Side-chain swaps in a nanobody against a DUF6869 protein

The target was a DUF6869 domain-containing protein from the PVC group: MENANQIKKVSTLVDAWFAGEHTMFDSCTEEPEIAWQAILEISQRDLTDEQRALLAGGPLETLLSWHGGSFIDRVVDEAKRSPRFRHLLGGVWRQDMPEEIWERIIKLRKDVW

The starting nanobody, numbered sequentially rather than by an antibody scheme, was: QVQLVESGGGLVQAGGSLRLSCAVSGRTFSIKESGWFRQAPGKEREFVATIFTGDGTTLYADSVKGRFTISRDTAKNMVFLQMNSLKIEDTALYYCAVSHYNVRLYYRQAKFYNYWGQGTQVTVSS

Here is the predicted structure of the unmutated complex.
């Protein structure tokens, strides 16, 4: 499989994001599987409150806005597995999400911040 | 990339009104906040107003609340700042700014806005 190429693409996005580059949004819309893996990786690192807010209200929200139907089950599973990821959802807002996607997110999250 | 061009600045008497416009172009589908900042000579850039694209919520600095109104025309990718009851203290270079991030706790902080215009001068005379 081409996993080495995907791993490199994910690593590049993660590095760019920590360097302060705003490049992940194209991937959230056009390469959502790569973006999802980057969001997961970033979510597991030691984030400042500001970095967490940016991850939630930027890439994660954009991924769910554009591809919510494809990712909502995985978001639910990760939130149940990871209290850190569940907390992250508190910074996600509806935007243009379909009602059914948004309802699943608000039932999962505990604290809105 | 996103490009912003402000217009509508000028000289106006205290108590007067002025309307600023910001034309936003480029990859605009990912913009979540649009706002206005200003910078007077010798002072730090300060927050004026912002509007969230998702639900249209508007937020204002205390110093302009009740006098300024931010709005947008989604079809035209325009952001506006209606400034009424202008004071000499409103004299500044006004910048339009937009963000890819929806961060309700940090909307006042310039560092959370990704793209900036070059600014339009507003001068309020006595």

Every structure and binding outcome described here came from computation, and none was measured.

1. Consider His100Asp/Leu105Asn, both in the binder's CDR3. Relative to the parent, here the starting nanobody, predicted affinity was neither raised nor lowered appreciably. His100 had rested on the target's Phe25, whereas Asp100 met its Thr23. Asn105 replaced a nonpolar contact with the target's Trp113 by a hydrogen bond to that residue's backbone, while the binder's Tyr101 lost its hydrogen bond to the target's His22. Gains and losses may have cancelled, and the parent stayed.

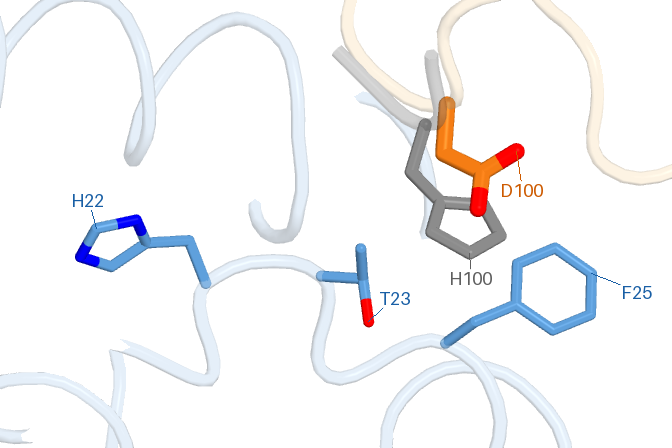
His100Asp near the target's His22, Thr23 and Phe25, with the old side chain gray, the new one orange and target residues blue. Only one of the repeated predictions is pictured each time, with dashes for its possible hydrogen bonds; the discussion ignores those that don't recur across predictions.

2. Where His100Ala/Asn102Val was made in CDR3, modelled affinity slipped. Alanine lost the contact with the target's Phe25 and only grazed its Gly57. Val102 kept the backbone hydrogen bond to the target's Gly57 but, lacking a polar group, could not replace asparagine's bond to its Glu61. Either loss could have mattered, and neither swap was kept.

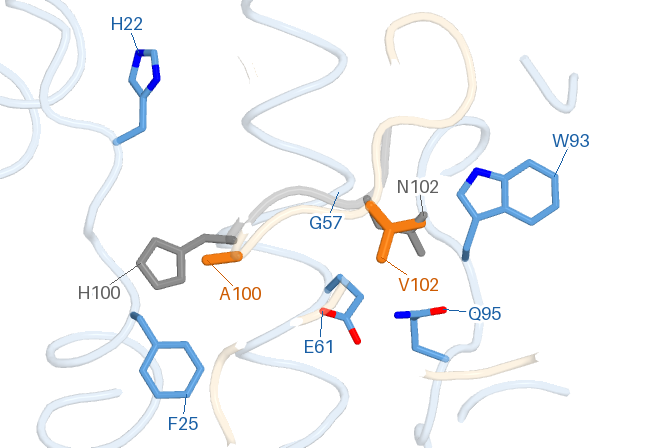
Asn102Val and His100Ala with the target's Phe25, Gly57, Glu61 and Trp93.

3. The His100Leu/Tyr106Lys mutant was expected to bind the target about as the parent did. Leucine took over histidine's contact with the target's Phe25. Further along CDR3, Tyr106 had lain against the target's Glu50 and Ala53, but lysine found no lasting partner, and the binder's Leu105 left the target's Trp113. A useful swap might have masked a harmful one. The parent was retained.

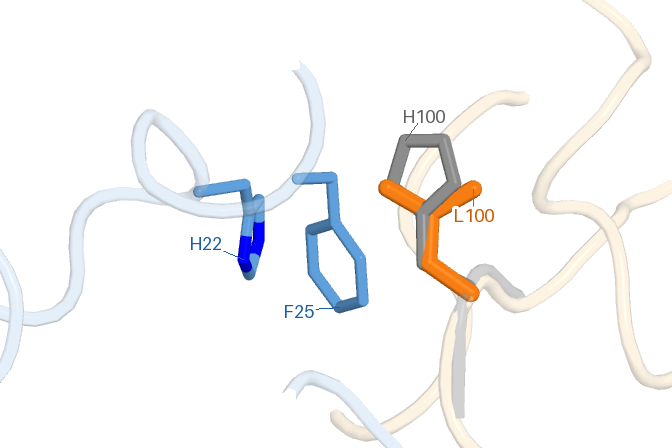
His100Leu beside the target's His22 and Phe25.

4. What Phe29Leu/Thr53Asn/Asn102Tyr did to predicted binding was weaken it greatly, and the complex could not be modelled reliably. In the parent, Phe29 of CDR1 had leaned on the target's Trp66, Thr53 of CDR2 had brushed its Gln95, and Asn102 had sat among its Gly57, Glu61 and Trp93. Tyrosine may have been too bulky for that last site, but blame could not be assigned. The mutant was dropped.

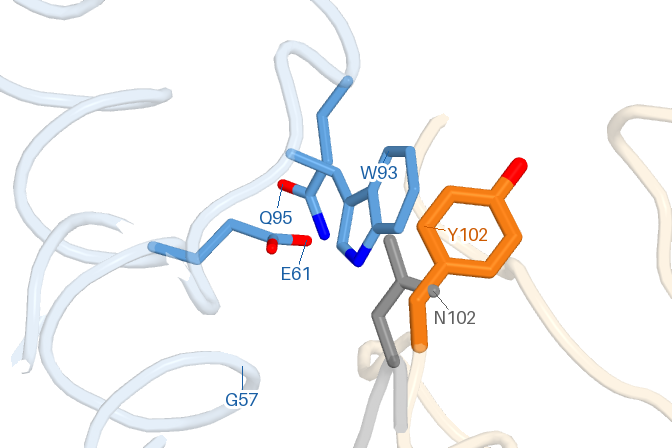
Asn102Tyr among the target's Gly57, Glu61, Trp93 and Gln95.

5. For the Lys32Arg/Gly54Ile mutant, computed affinity relative to the parent fell sharply, with no trustworthy pose. Lys32 in CDR1 had formed a salt bridge with the target's Glu61 and hydrogen bonds to its Thr62 and the backbone of its Gly57 and Gly58. Arginine's broader tip might not have fitted there, or isoleucine might have crowded CDR2, where glycine had skimmed the target's Gln95. Both swaps were discarded.

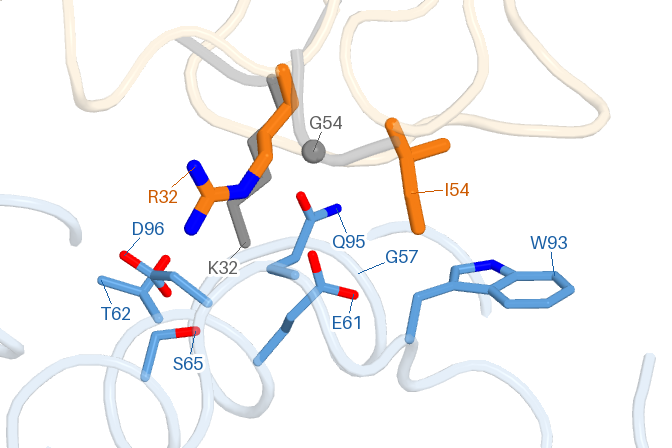
Lys32Arg and Gly54Ile near the target's Gly57, Glu61, Thr62 and Gln95.

6. Consider His100Leu/Arg108Asn, both in CDR3. Relative to the parent, predicted affinity was raised substantially. Leu100 touched the target's His22 as well as its Phe25, plausibly a good setting for a nonpolar side chain, although the binder's Phe29 left the target's Trp66. Position 108 made no steady contact before or after. Since mutant 3 had also carried Leu100 without a gain, leucine alone could not be credited. This mutant became the parent.

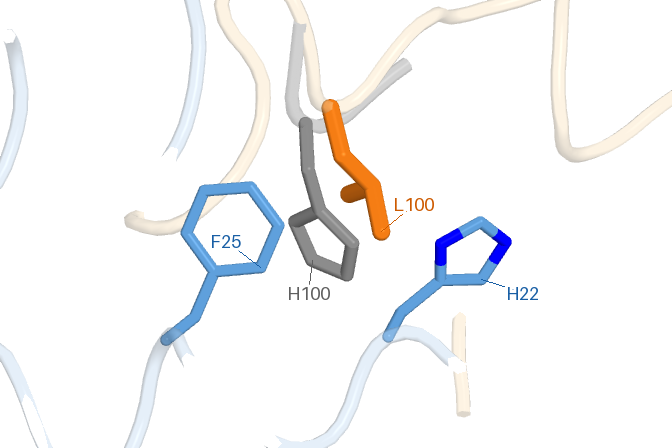
His100Leu with the target's His22 and Phe25.

7. Where Gly54Ser/Tyr101Leu/Tyr106Ile was made, expected affinity slipped a long way. Tyr101 in CDR3 had spanned the target's Trp17, His22, Phe25, Leu54 and Gly58, hydrogen bonding to His22; leucine reached only its His22 and Thr23. Ile106 traded the target's Glu50 and Ala53 for its Leu54. Ser54 met the target's Trp93, but glycine's backbone bond to its Gln95 was gone. Losing the broad aromatic rings probably contributed, and the parent stood.

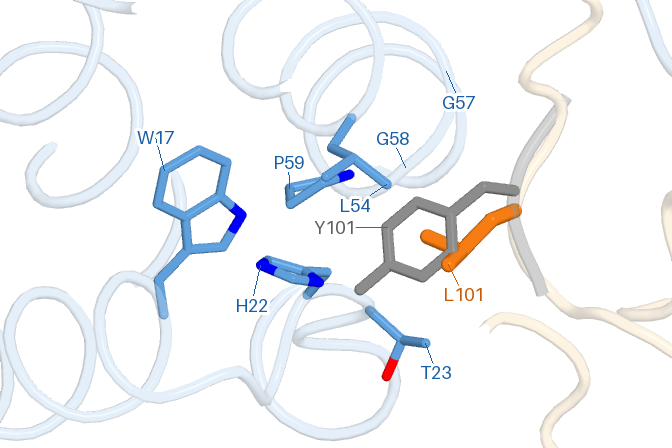
Tyr101Leu amid the target's Trp17, His22, Thr23, Leu54 and Gly58.

8. The Tyr101Glu/Asn102Glu mutant was predicted to bind the target more avidly than the parent. Glu101 retained only the target's Leu54 and Gly58. Glu102 kept the backbone bond to the target's Gly57 and gained a hydrogen bond to its Gln95, though it lay near the like charge of its Glu61. The binder's Phe29 and Ser30 moved onto the target's Phe25 as Leu100 left it. The contacts did not readily explain the gain, but they showed that tyrosine at 101 was not indispensable. Both swaps were carried forward.

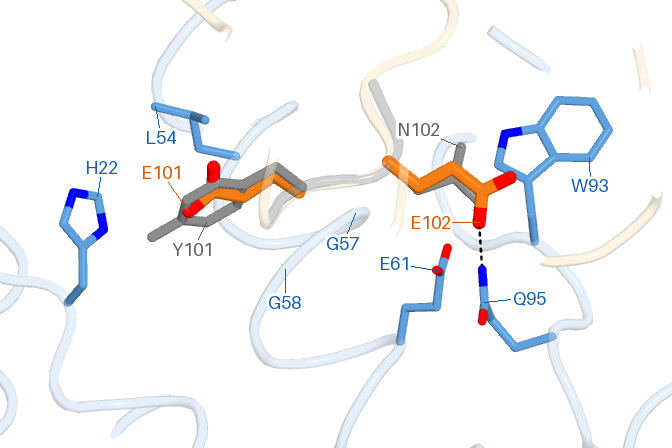
Tyr101Glu and Asn102Glu with the target's Leu54, Gly57, Gly58, Glu61 and Gln95.

9. What Thr53Ser/Leu105Phe did to modelled binding was weaken it severely. Serine in CDR2 brushed the target's Gln95 just as threonine had. Phe105 in CDR3 pressed against the target's Trp113, which leucine had only grazed in this parent. The contacts offered no explanation, and a fuller aromatic contact was evidently no guarantee of a better prediction. Neither swap was kept.

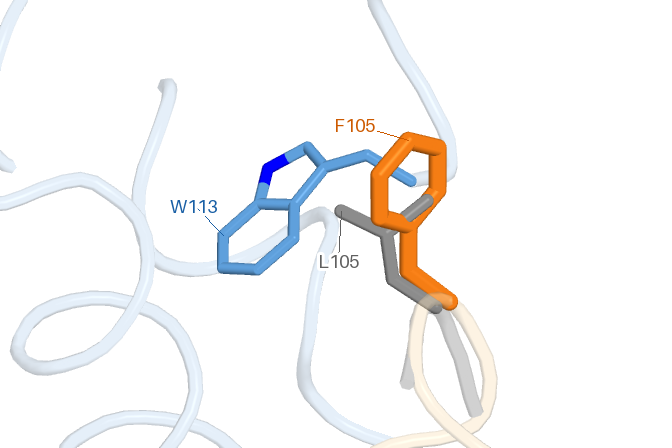
Leu105Phe next to the target's Trp113.

10. For the Arg27Phe/Glu102Ile mutant, predicted affinity fell steeply, and no dependable pose emerged. Arg27 in CDR1 had made a salt bridge with the target's Asp26, and Glu102 a hydrogen bond with its Gln95. Neither nonpolar replacement could supply those side-chain bonds, a plausible cost that the uncertain structure could not confirm. The parent remained.

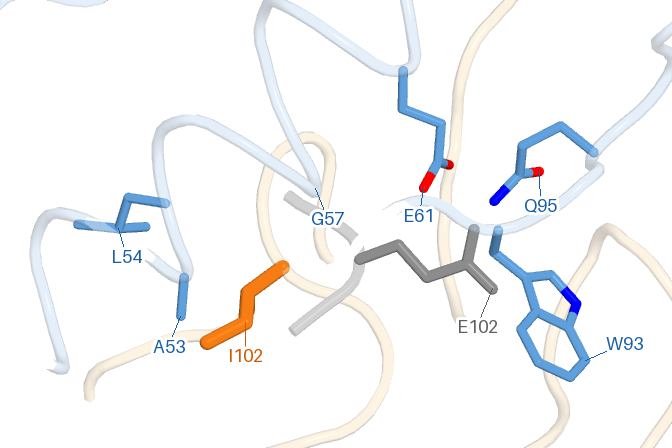
Glu102Ile near the target's Gly57, Glu61, Trp93 and Gln95.

11. Consider Gly54Asn/Leu100Arg. Relative to the parent, computed affinity was lowered markedly. Asn54 in CDR2 settled against the target's Gln95, which glycine had scarcely reached. Arg100 exchanged leucine's packing with the target's His22 for a hydrogen bond to that residue's backbone, and also touched its Phe25. The added contacts did not account for the decline, though CDR2 may have needed glycine's flexibility. The mutant was set aside.

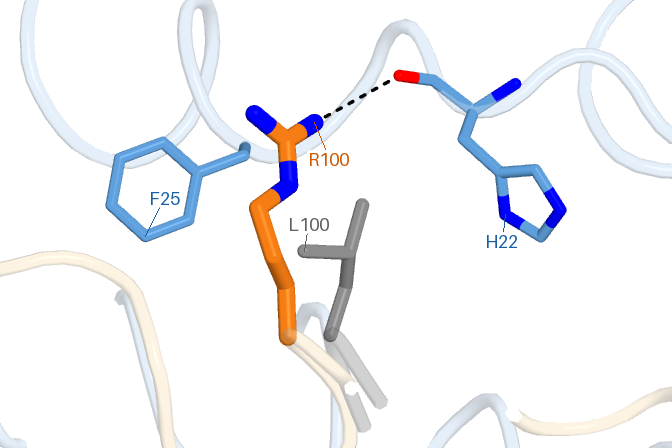
Leu100Arg beside the target's His22 and Phe25.

12. Where Glu102Asn/Asn114Asp was made in CDR3, predicted affinity slipped badly. The restored Asn102 hydrogen bonded to the target's Glu61 instead of its Gln95, and Asp114 lay against its His22, which asparagine had only skimmed. Relieving the like-charge pairing with Glu61 thus brought no net benefit. Glutamate may have suited 102 better, or the new charge at 114 may have been costly. The parent was kept.

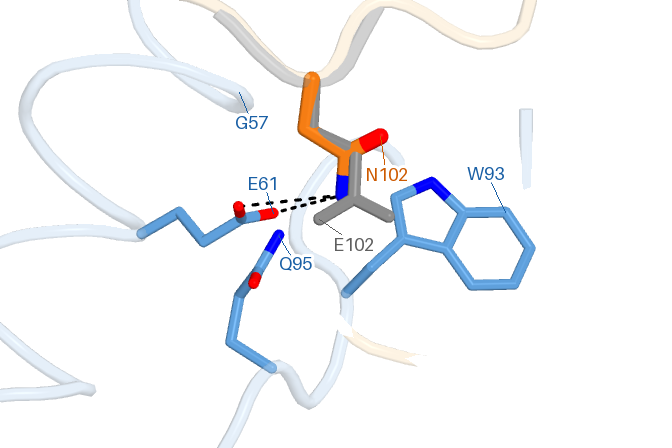
Glu102Asn among the target's Gly57, Glu61, Trp93 and Gln95.

13. The Val103Trp/Arg104Phe mutant was expected to bind the target far less avidly than the parent, and its placement was uncertain. Val103 in CDR3 had nestled against the target's helical Ala53 and Leu54, while Arg104 had lain on its Trp93. Tryptophan may have overfilled the valine's site, and phenylalanine lacked the positive charge that can favor contact with an indole ring. Both swaps were dropped.

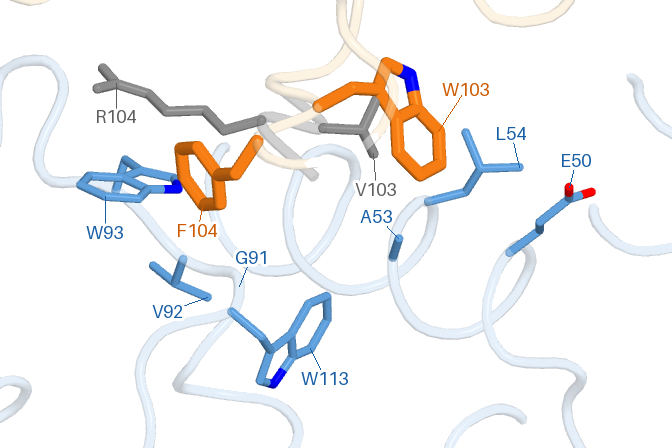
Arg104Phe and Val103Trp, laid onto the parent's pose, with the target's Ala53, Leu54 and Trp93.

14. What Ser30Lys/Arg104His did to predicted binding was weaken it considerably. Lys30 in CDR1 kept serine's contact with the target's Phe25 and added a salt bridge to its Asp26, and His104 still touched its Trp93. The contacts alone did not explain the loss. As in mutant 13, removing arginine's long, charged side chain was a possible cause. The parent was unchanged.

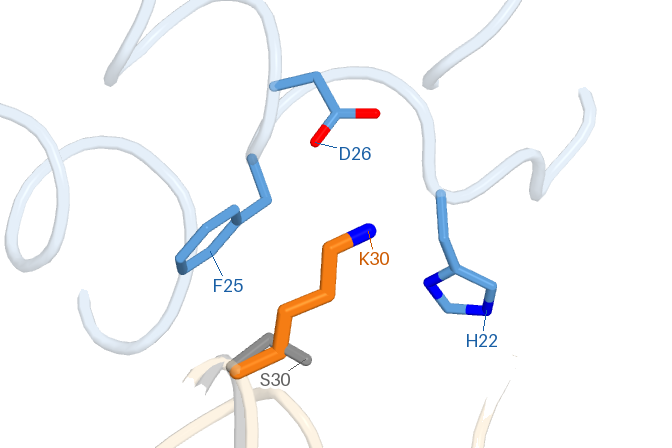
Ser30Lys near the target's His22, Phe25 and Asp26.

15. For the Ser30Phe/Glu33Met/Glu101Tyr mutant, modelled affinity relative to the parent rose. Phe30 extended serine's contact with the target's Phe25 to its Thr29 and Thr62. The restored Tyr101 covered the target's Trp17, His22, Phe25, Leu54, Gly58 and Pro59, and hydrogen bonded to His22 again. Position 33 in CDR1 had no steady partner either way, and the binder's Lys32 lost its bonds to the target's backbone. Wider coverage of nonpolar surface probably helped, though no swap was isolated. This mutant became the parent.

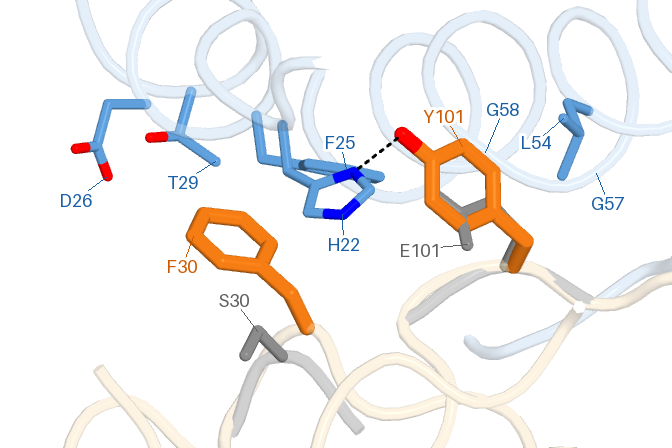
Glu101Tyr and Ser30Phe with the target's His22, Phe25, Thr29, Leu54 and Gly58.

16. Consider Phe30Ile/Lys32Tyr, both in CDR1. Relative to the parent, expected affinity was lowered. Ile30 touched the target's Trp66 in place of its Phe25, Thr29 and Thr62. Tyr32 reproduced lysine's contacts with the target's Glu61, Gln95 and Thr62, but without a positive charge. The binder's Arg27 also lost its salt bridge to the target's Asp26. Poorer packing or poorer charge pairing could have been responsible, and the swaps were not kept.

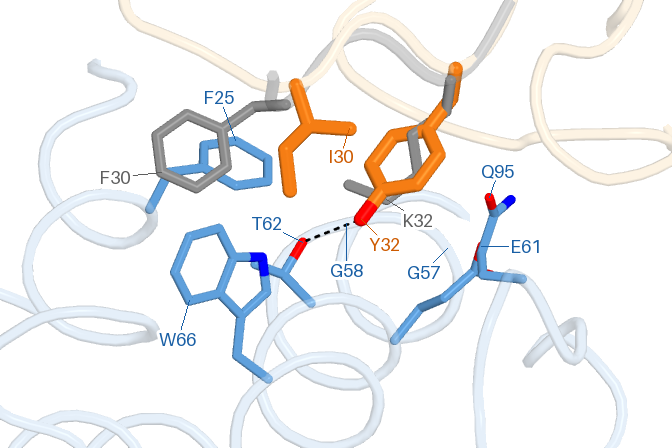
Lys32Tyr and Phe30Ile near the target's Phe25, Glu61, Thr62, Trp66 and Gln95.

17. Where Leu100Met/Val103Met was made in CDR3, computed affinity slipped drastically, and no reliable complex was obtained. Leu100 had rested on the target's His22 and Phe25, and Val103 on its Ala53 and Leu54. Methionine is also nonpolar but is longer and unbranched, so shape may have mattered at one or both sites. The parent stayed.

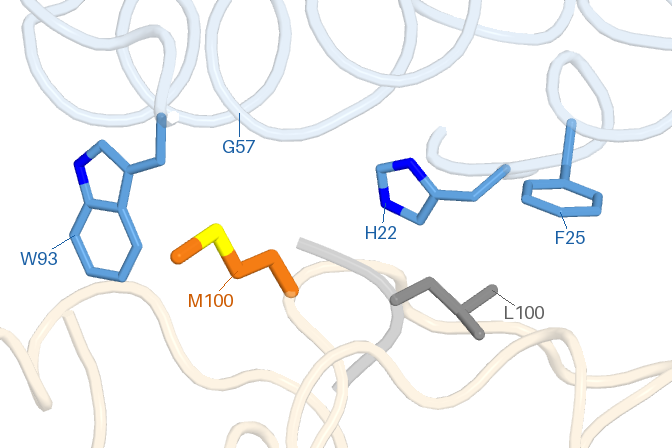
Leu100Met beside the target's His22 and Phe25.

18. The Gly54Ser/Leu100Val/Lys111Tyr mutant was predicted to bind the target much less avidly than the parent, with its pose in doubt. Tyrosine could not replace the salt bridge from Lys111 in CDR3 to the target's Glu50, and valine had less reach than leucine toward its His22 and Phe25. Serine again displaced the CDR2 glycine near the target's Gln95. Any of these might have hurt, and none was kept.

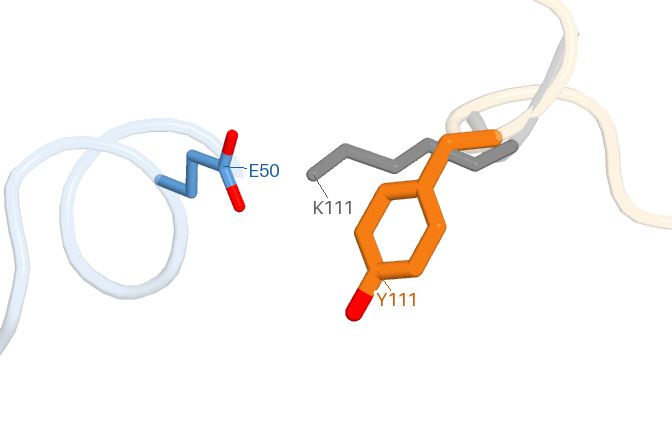
Lys111Tyr, laid onto the parent's pose, with the target's Glu50.

The best design overall was mutant 15, which carried Ser30Phe/Glu33Met/His100Leu/Asn102Glu/Arg108Asn relative to the start. It was predicted to bind far better than the starting nanobody, through a confidently modelled interface.

Its sequence was: QVQLVESGGGLVQAGGSLRLSCAVSGRTFFIKMSGWFRQAPGKEREFVATIFTGDGTTLYADSVKGRFTISRDTAKNMVFLQMNSLKIEDTALYYCAVSLYEVRLYYNQAKFYNYWGQGTQVTVSS

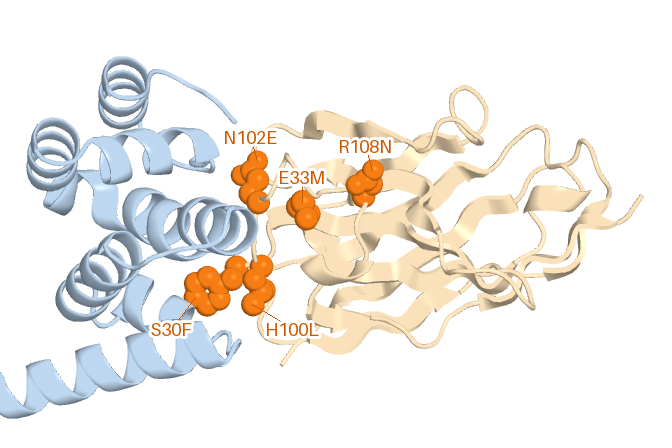
The whole final complex, with the target pale blue, the binder pale orange and the side chains that differ from the start as orange spheres.

Because swaps were always made together, the preferences at single positions remained inferences. The predictions favored covering the target's surface around His22, Phe25 and Leu54 with the binder's Phe30, Leu100 and Tyr101, although glutamate at 101 also appeared in an improved mutant. They favored a compact Val103 against the target's Ala53 and Leu54, with the binder's Tyr106 and Phe112 nearby, and Phe29 and Leu105 facing the target's Trp66 and Trp113.

At binder position 102, the predictions favored a polar side chain, glutamate in the best design, with the backbone bonded to the target's Gly57. They also favored keeping the binder's positive residues: Arg27 opposite the target's Asp26, Lys32 by its Glu61 and Thr62, Arg104 on its Trp93, and Lys111 opposite its Glu50. Met33 and Asn108 came with gains but made no steady contact.

The swaps to avoid, on these predictions, were any replacement of the binder's Gly54, larger side chains at 103, nonpolar or aromatic ones at 102, and loss of Arg104. Every mutant carrying one of these was computed to bind less well than its parent, sometimes despite gaining contacts.